Engineer: The target is a capsid cement protein from Eubacterium: MAKIGISINQSPVVVGVSAADIADGRMKGVKFDTSGKIVICSTAGEAAAGILIVQGDKDVKAGEEVTVQIKDIGYAKAGAAIKAGDLVAVDADGTFKTAAASQFIVGMAVTEAKAAGSVFQIQLIKGGYVPGASA

The starting binder is a nanobody: QVQLVESGGGLVQAGGSLRLSCTASGYTSGALINAWYRQAPGKERELVAAIFENGNIVYADSVKGRFTISRDNTKNTVSLQMDSLKPEDTAVYYCNALIPTELPGAYGRFWGQGTQVTVSS

Here is the predicted structure of the unmutated complex.
Amino acid sequence: MAKIGISINQSPVVVGVSAADIADGRMKGVKFDTSGKIVICSTAGEAAAGILIVQGDKDVKAGEEVTVQIKDIGYAKAGAAIKAGDLVAVDADGTFKTAAASQFIVGMAVTEAKAAGSVFQIQLIKGGYVPGASA
Amino acid sequence: QVQLVESGGGLVQAGGSLRLSCTASGYTSGALINAWYRQAPGKERELVAAIFENGNIVYADSVKGRFTISRDNTKNTVSLQMDSLKPEDTAVYYCNALIPTELPGAYGRFWGQGTQVTVSS
């Protein structure tokens, strides 16, 4: 049985402190706020630090330590259908979607997601934006 | 300007093998992703295999154990060795790369023109 929330040989997780209560945050994109605390991404296409790892379906309380995957292949929750091989960005609720122009590329889908709510595998890559942006 | 050129396609009997090559020309500063996609008539383009900057490799389930992606950075070449070919593998095969652009923080996705692979029963 695979252990959920643990990636074998995954050195590049970081531990952070949640800024707020988070319900249903597992496998969503997160960033650091200006105080260095973890928040779920809330703007479509914004730069994400990584993917929230939460054991089971447990809610996170403000001030709790959480693990964020920042490298390699992880599990992500889709907000829409995604094809394997699509470049992937966050949506406004922290779920993932196919990256549109000027959006931050979090990674590439290595498996498909058939619909919103589906779990898929993502290879996290070096950050950058889809062509069509100046920065 | 970056160009990707595929070669190695053709007609082959079921159970046979082909080796596709994709050579990059123009400005290339190292790809974050090199990948092969394929598109059969009337179907959507699908990922076949990808190799990432960190060396990770992924394959579509339909080709695992039969196809092998490899990369030769000294020749700017990405290859796809296709063994135990099936009629279902018939498609146009495209190489693809995600490469940093001249603009800081921006990446370009580049496609080859495609090479036909036909597997007869």

Where do they meet?

Analyst: The binder's framework meets target Lys83 to Gly85, while CDR1 and CDR2 cover hydrophobic Met108 and Val110 and polar Asp72, Gln123 and Lys126 on the target. CDR3 lies against target Leu87 and Gly127 to Tyr129. Numbering is sequential along each chain, not by an antibody scheme. All structures and outcomes here are computed predictions, so real binding may differ.

Engineer: Will the target be bound less tightly after mutating binder alanine 50 to tyrosine and glycine 105 to leucine?

Analyst: Yes, far less tightly, by prediction. Binder Ala50 only grazes target Met108, and binder Gly105 makes a backbone hydrogen bond with target Tyr129. The variant has no reliable placement, so crowding by the larger side chains is only a guess. The starting design remains the parent sequence.

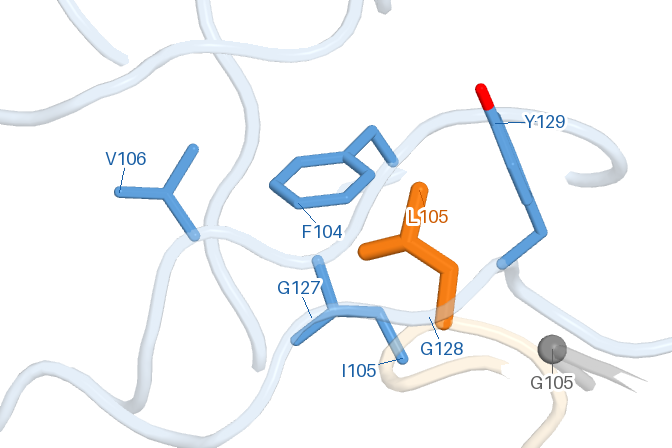
Glycine 105 to leucine is overlaid on the parent pose near target Gly128 and Tyr129, with the old residue gray, the new orange and the target blue. In every panel, a dashed line is a polar contact in that particular model; the text goes by what most predictions agree on, which may be fewer bonds.

Engineer: Could you help me understand how asparagine 54 to serine and glycine 108 to tyrosine affect recognition?

Analyst: Predicted recognition suffers badly, and neither is kept. In the parent sequence, Asn54 hydrogen-bonds to target Asp72, and Gly108 brushes target Pro131. Serine may be too short or tyrosine too bulky, but the new complex is too uncertain to tell.

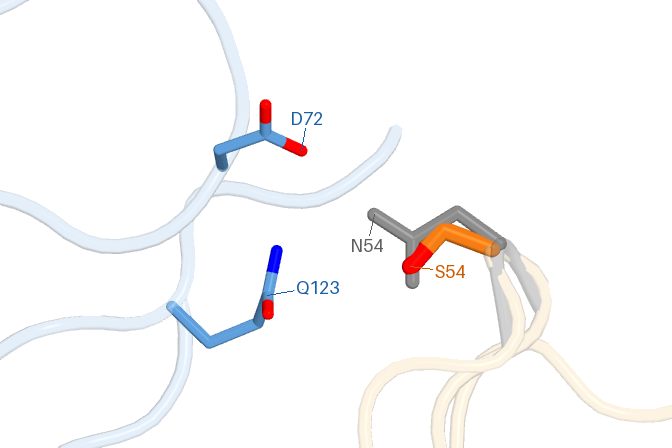
Asparagine 54 to serine is overlaid on the parent pose beside target Asp72 and Gln123.

Engineer: What consequence do glycine 105 to isoleucine and alanine 106 to tyrosine have?

Analyst: Predicted binding becomes stronger, and both enter the parent sequence. Binder Ile105 keeps the backbone bond to target Tyr129. Where alanine hardly reaches that residue, binder Tyr106 rests against both it and target Pro131. An aromatic ring suits those two ring surfaces, which plausibly explains the gain, though isoleucine may also help by stiffening the loop.

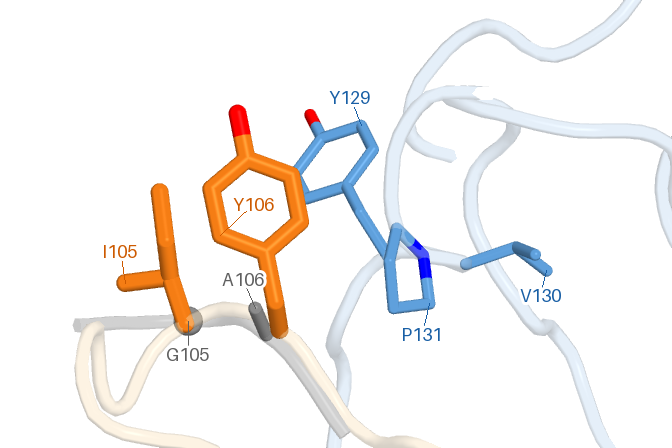
Glycine 105 to isoleucine and alanine 106 to tyrosine appear with target Tyr129, Val130 and Pro131.

Engineer: Evaluate isoleucine 105 to glycine with arginine 109 to glutamine: better binder, worse or equivalent?

Analyst: A worse binder, as modelled, so the parent sequence stands. Binder position 105 loses its bond to target Tyr129 and merely skims other target residues, including Lys71 and Lys126. Binder Arg109 bonds to the backbone of target Gly85 and leans on target Leu87, whereas glutamine holds no steady contact. Glycine makes the Tyr129 bond in the starting design, so it does not in itself forbid that pairing.

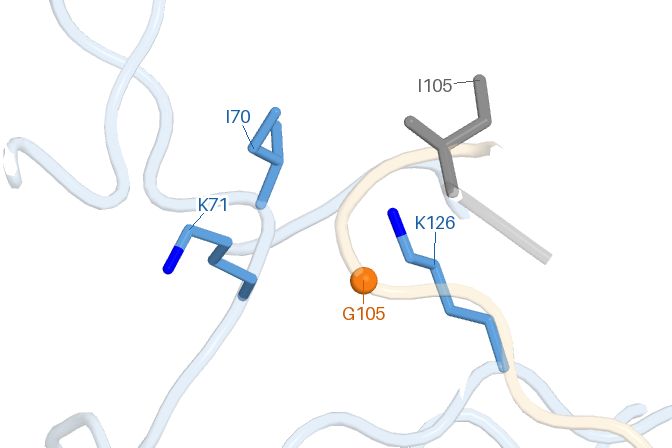
Isoleucine 105 to glycine is shown near target Ile70, Lys71 and Lys126, with the parent overlaid on the new pose.

Engineer: How would you characterise the impact of isoleucine 33 to leucine and tyrosine 106 to leucine on the bound state?

Analyst: The modelled bound state is greatly destabilised, and both are dropped. Binder Leu33 still meets target Met108. Binder Leu106 retains target Tyr129 but loses Pro131, suggesting that the ring's reach matters, although altered branching at position 33 could also cost something.

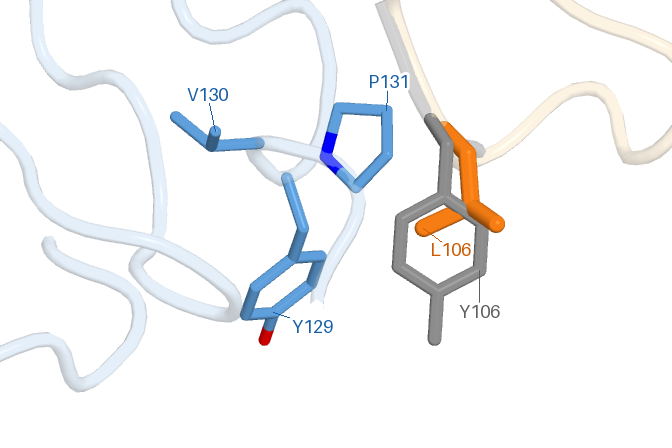
Tyrosine 106 to leucine is shown with target Tyr129, Val130 and Pro131.

Engineer: True or false: glutamate 53 to tryptophan with leucine 98 to tryptophan strengthens binding.

Analyst: False; predicted binding gets much weaker, and the parent sequence stays. Binder Glu53 scarcely touches target Lys126, while binder Leu98 sits against target Leu87. No dependable pose emerges with the tryptophans. Their bulk, or the loss of a negative charge near lysine, may be responsible.

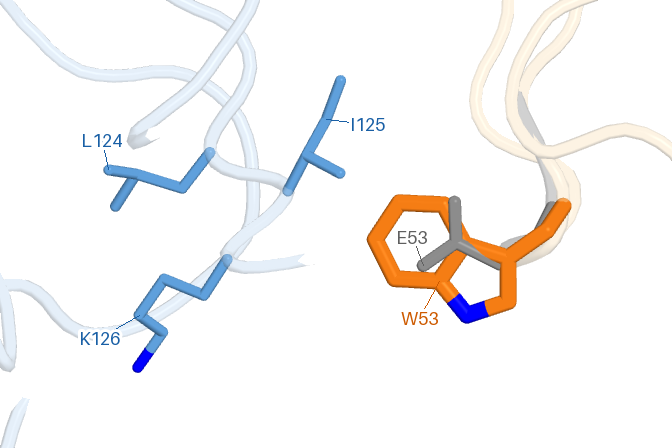
Glutamate 53 to tryptophan appears near target Leu124, Ile125 and Lys126.

Engineer: Will the target be bound less tightly after valine 58 to alanine and tyrosine 107 to valine?

Analyst: No, more tightly, in the prediction, and both join the parent sequence. Binder Ala58 still touches target Val110. Binder Val107 keeps the contact with target Gly128 and the backbone bond to target Tyr129, neither of which appears to need a ring. Elsewhere, binder Ile105 gains packing against Tyr129, while binder Leu98 loosens from target Leu87 and binder Arg109 loses its hydrogen bond. CDR3 may settle better, but these mixed changes do not clearly explain the gain.

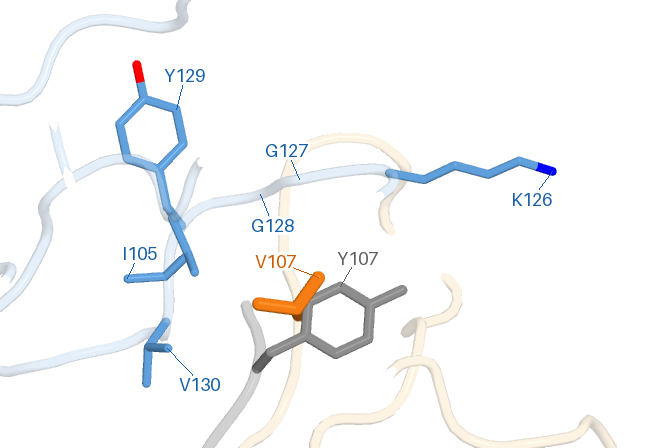
Tyrosine 107 to valine is shown along target Lys126 to Val130.

Engineer: What do alanine 50 to isoleucine and phenylalanine 52 to isoleucine do to recognition?

Analyst: Recognition is expected to suffer severely, so neither carries forward. Binder Phe52 spans target Met108, Val110 and Gln123, with binder Ala50 close to the same methionine. The variant cannot be placed confidently. Branched side chains may replace a broad ring poorly and crowd the space beside it.

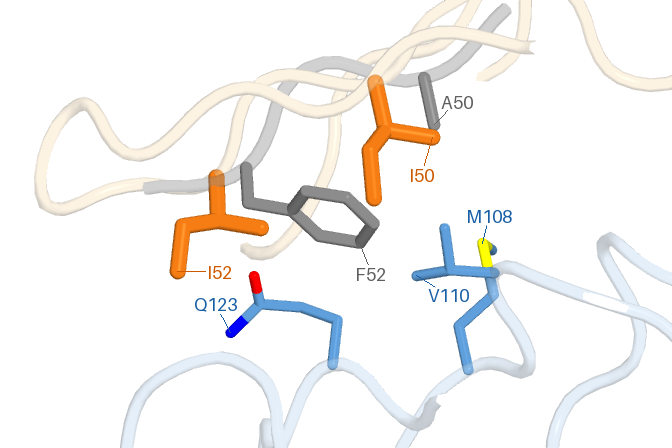
Phenylalanine 52 to isoleucine and alanine 50 to isoleucine appear with target Met108, Val110 and Gln123.

Engineer: What follows for binding from isoleucine 33 to threonine and leucine 98 to tyrosine?

Analyst: Computed binding becomes far weaker, leaving the parent sequence unchanged. Binder Ile33 lies against target Met108 and Ile125, and binder Leu98 lightly touches target Leu87, Ile105 and Ile125. Both mutations bring hydroxyls toward a greasy patch, a possible penalty, though there is no trustworthy pose to confirm it.

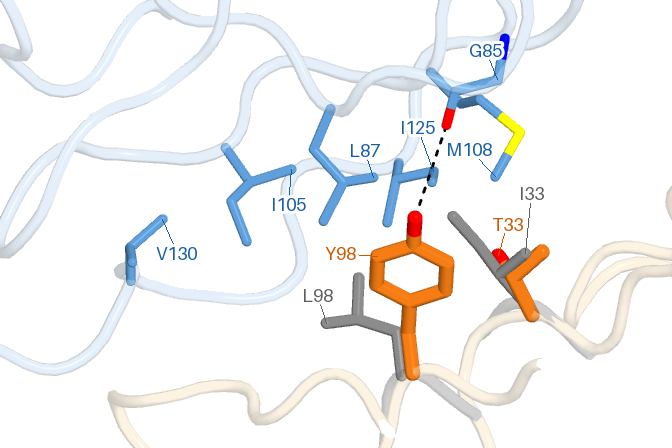
Leucine 98 to tyrosine and isoleucine 33 to threonine appear with target Leu87, Ile105, Met108 and Ile125.

Engineer: Evaluate phenylalanine 52 to asparagine with tyrosine 106 to aspartate: better, worse or equivalent?

Analyst: A far worse binder by prediction, and it is set aside. The mutations remove the rings covering target Met108 and Val110 at one patch and target Tyr129 and Pro131 at another. The new arrangement is uncertain, but small polar groups are probably poor partners for these surfaces.

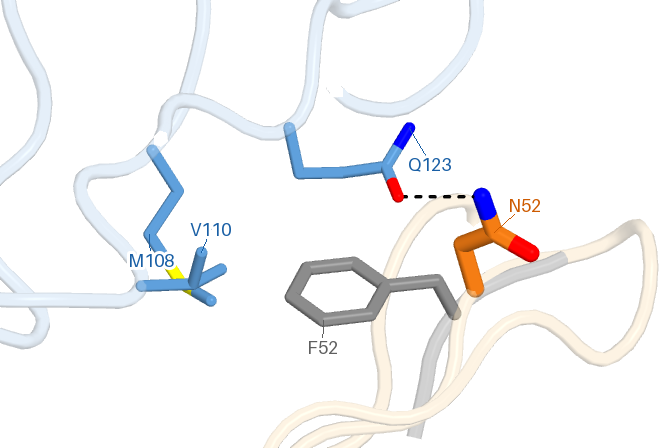
Phenylalanine 52 to asparagine is shown with target Met108, Val110 and Gln123.

Engineer: How do leucine 98 to phenylalanine and tyrosine 106 to leucine affect the bound state?

Analyst: The predicted bound state is strongly destabilised, and neither is retained. Yet binder Phe98 meets target Leu87 more fully than leucine does, and binder Leu106 keeps both target Tyr129 and Pro131. The contacts do not explain this result, and they caution against blaming the earlier Leu106 round on losing Pro131 alone.

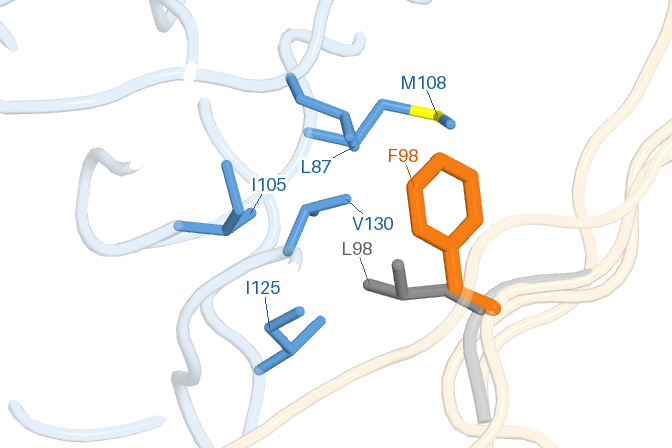
Leucine 98 to phenylalanine appears among target Leu87, Ile105 and Ile125.

Engineer: True or false: alanine 58 to leucine with tyrosine 106 to tryptophan strengthens binding.

Analyst: False; modelled binding gets much weaker, so the parent sequence holds. Binder Leu58 still meets target Val110, and binder Trp106 adds target Val130 to tyrosine's contacts. Binder Val107 also gains target Gly127. However, binder Leu32 leaves target Lys126, and binder Asn54 loses its bond to target Asp72. The larger residues may shift the binder at the expense of those contacts.

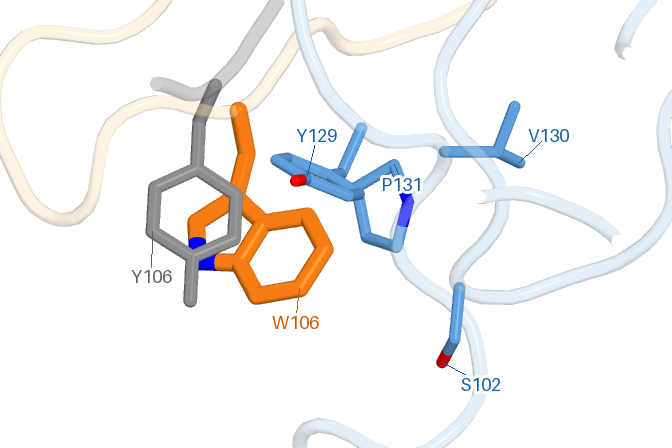
Tyrosine 106 to tryptophan is shown with target Tyr129, Val130 and Pro131.

Engineer: Will the target be held less tightly after asparagine 54 to serine and tyrosine 106 to alanine?

Analyst: Yes, less tightly, as predicted, and both are discarded. Binder Ser54 loses the bond to target Asp72 and only brushes target Gln123. Binder Ala106 gives up target Pro131 and hardly reaches Tyr129. Binder Leu98 regains target Leu87, apparently without compensating. Since Ser54 permits a defined complex here, Tyr108 may be the more disruptive mutation in the earlier Ser54 round, though the parent sequences differ.

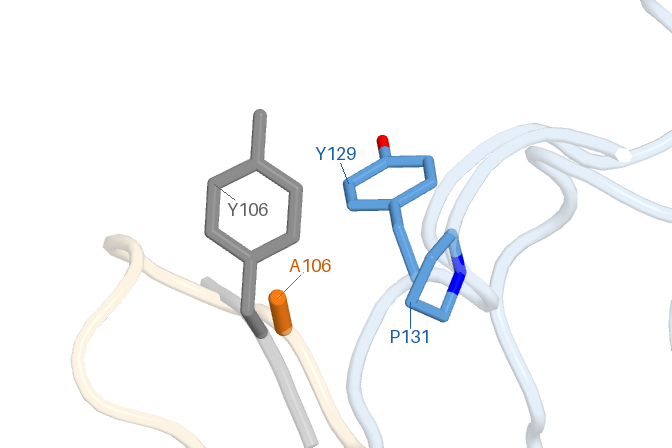
Tyrosine 106 to alanine appears beside target Tyr129 and Pro131.

Engineer: Help me understand the effect of alanine 50 to threonine and asparagine 56 to leucine on recognition.

Analyst: Computed recognition suffers greatly, and the parent sequence is kept. Binder Thr50 sits more firmly against target Met108, but binder Leu56 trades a hydrogen bond with target Gln123 for contact with charged target Asp72, a likely mismatch. Binder Leu98 and Arg109 recover their starting contacts, while binder Leu32, Tyr37 and Ala58 lose packing, so the disturbance seems widespread.

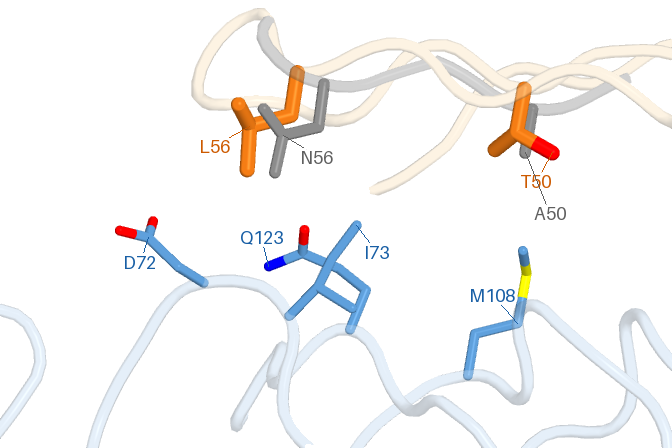
Asparagine 56 to leucine and alanine 50 to threonine appear with target Asp72, Met108 and Gln123.

Engineer: What consequence do leucine 98 to alanine and arginine 109 to histidine have?

Analyst: Predicted binding becomes far weaker, and neither is adopted. Binder Ala98 loses leucine's light contact with the hydrophobic patch, although binder His109 keeps target Leu87. Binder Val107 gains target Ile105, but binder Phe52 slips off target Val110 and binder Ile105 stops packing against target Tyr129. Leucine, arginine or both may help seat the surrounding loops.

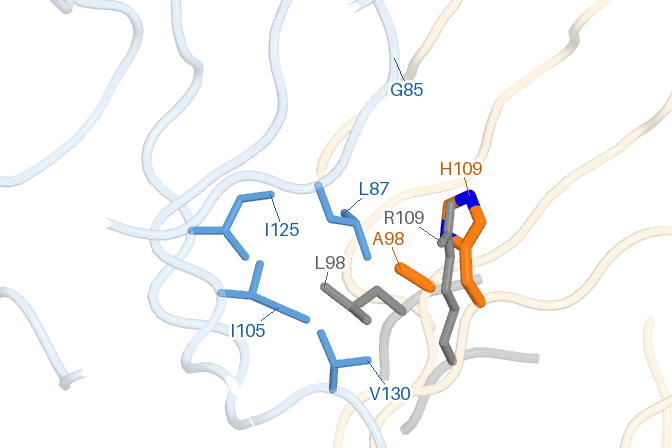
Arginine 109 to histidine and leucine 98 to alanine appear with target Gly85, Leu87 and Ile105.

Engineer: Which design comes out best?

Analyst: The one carrying valine 58 to alanine, glycine 105 to isoleucine, alanine 106 to tyrosine and tyrosine 107 to valine. It is predicted to bind far better than the start, with a confidently modelled interface: QVQLVESGGGLVQAGGSLRLSCTASGYTSGALINAWYRQAPGKERELVAAIFENGNIAYADSVKGRFTISRDNTKNTVSLQMDSLKPEDTAVYYCNALIPTELPIYVGRFWGQGTQVTVSS

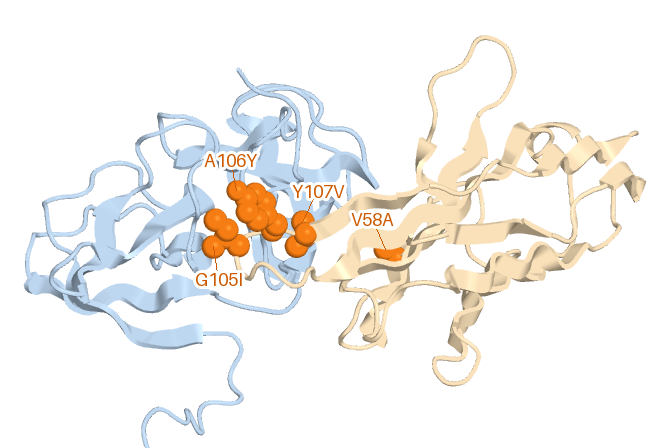
The whole final complex shows the target in pale blue and the binder in pale orange, with mutated side chains as orange spheres.

Engineer: What does this target want from a binder?

Analyst: The predictions favor a CDR3 whose positions 105 and 107 pair through their backbones with target Tyr129, with isoleucine and valine there and a tyrosine between them covering target Tyr129 and Pro131. They favor hydrophobic binder Ile33 and aromatic Phe52 over target Met108, with small alanines at 50 and 58 and a medium-sized leucine at 98.

Around that core, binder Asn54 and Asn56 supply hydrogen bonds to target Asp72 and Gln123. Binder Leu32 rests on target Lys126, and binder Arg109 on target Leu87. Framework Tyr37, Glu44 and Leu47 hold target Lys83 to Gly85 through a hydrogen bond, a salt bridge and packing, though no round varies them.

Every mutation comes paired with another, so individual preferences remain inferences. The predictions argue against enlarging binder position 50, replacing the rings at 52 or 106, resizing 98, or giving up the CDR2 hydrogen bonds for extra hydrophobic contact.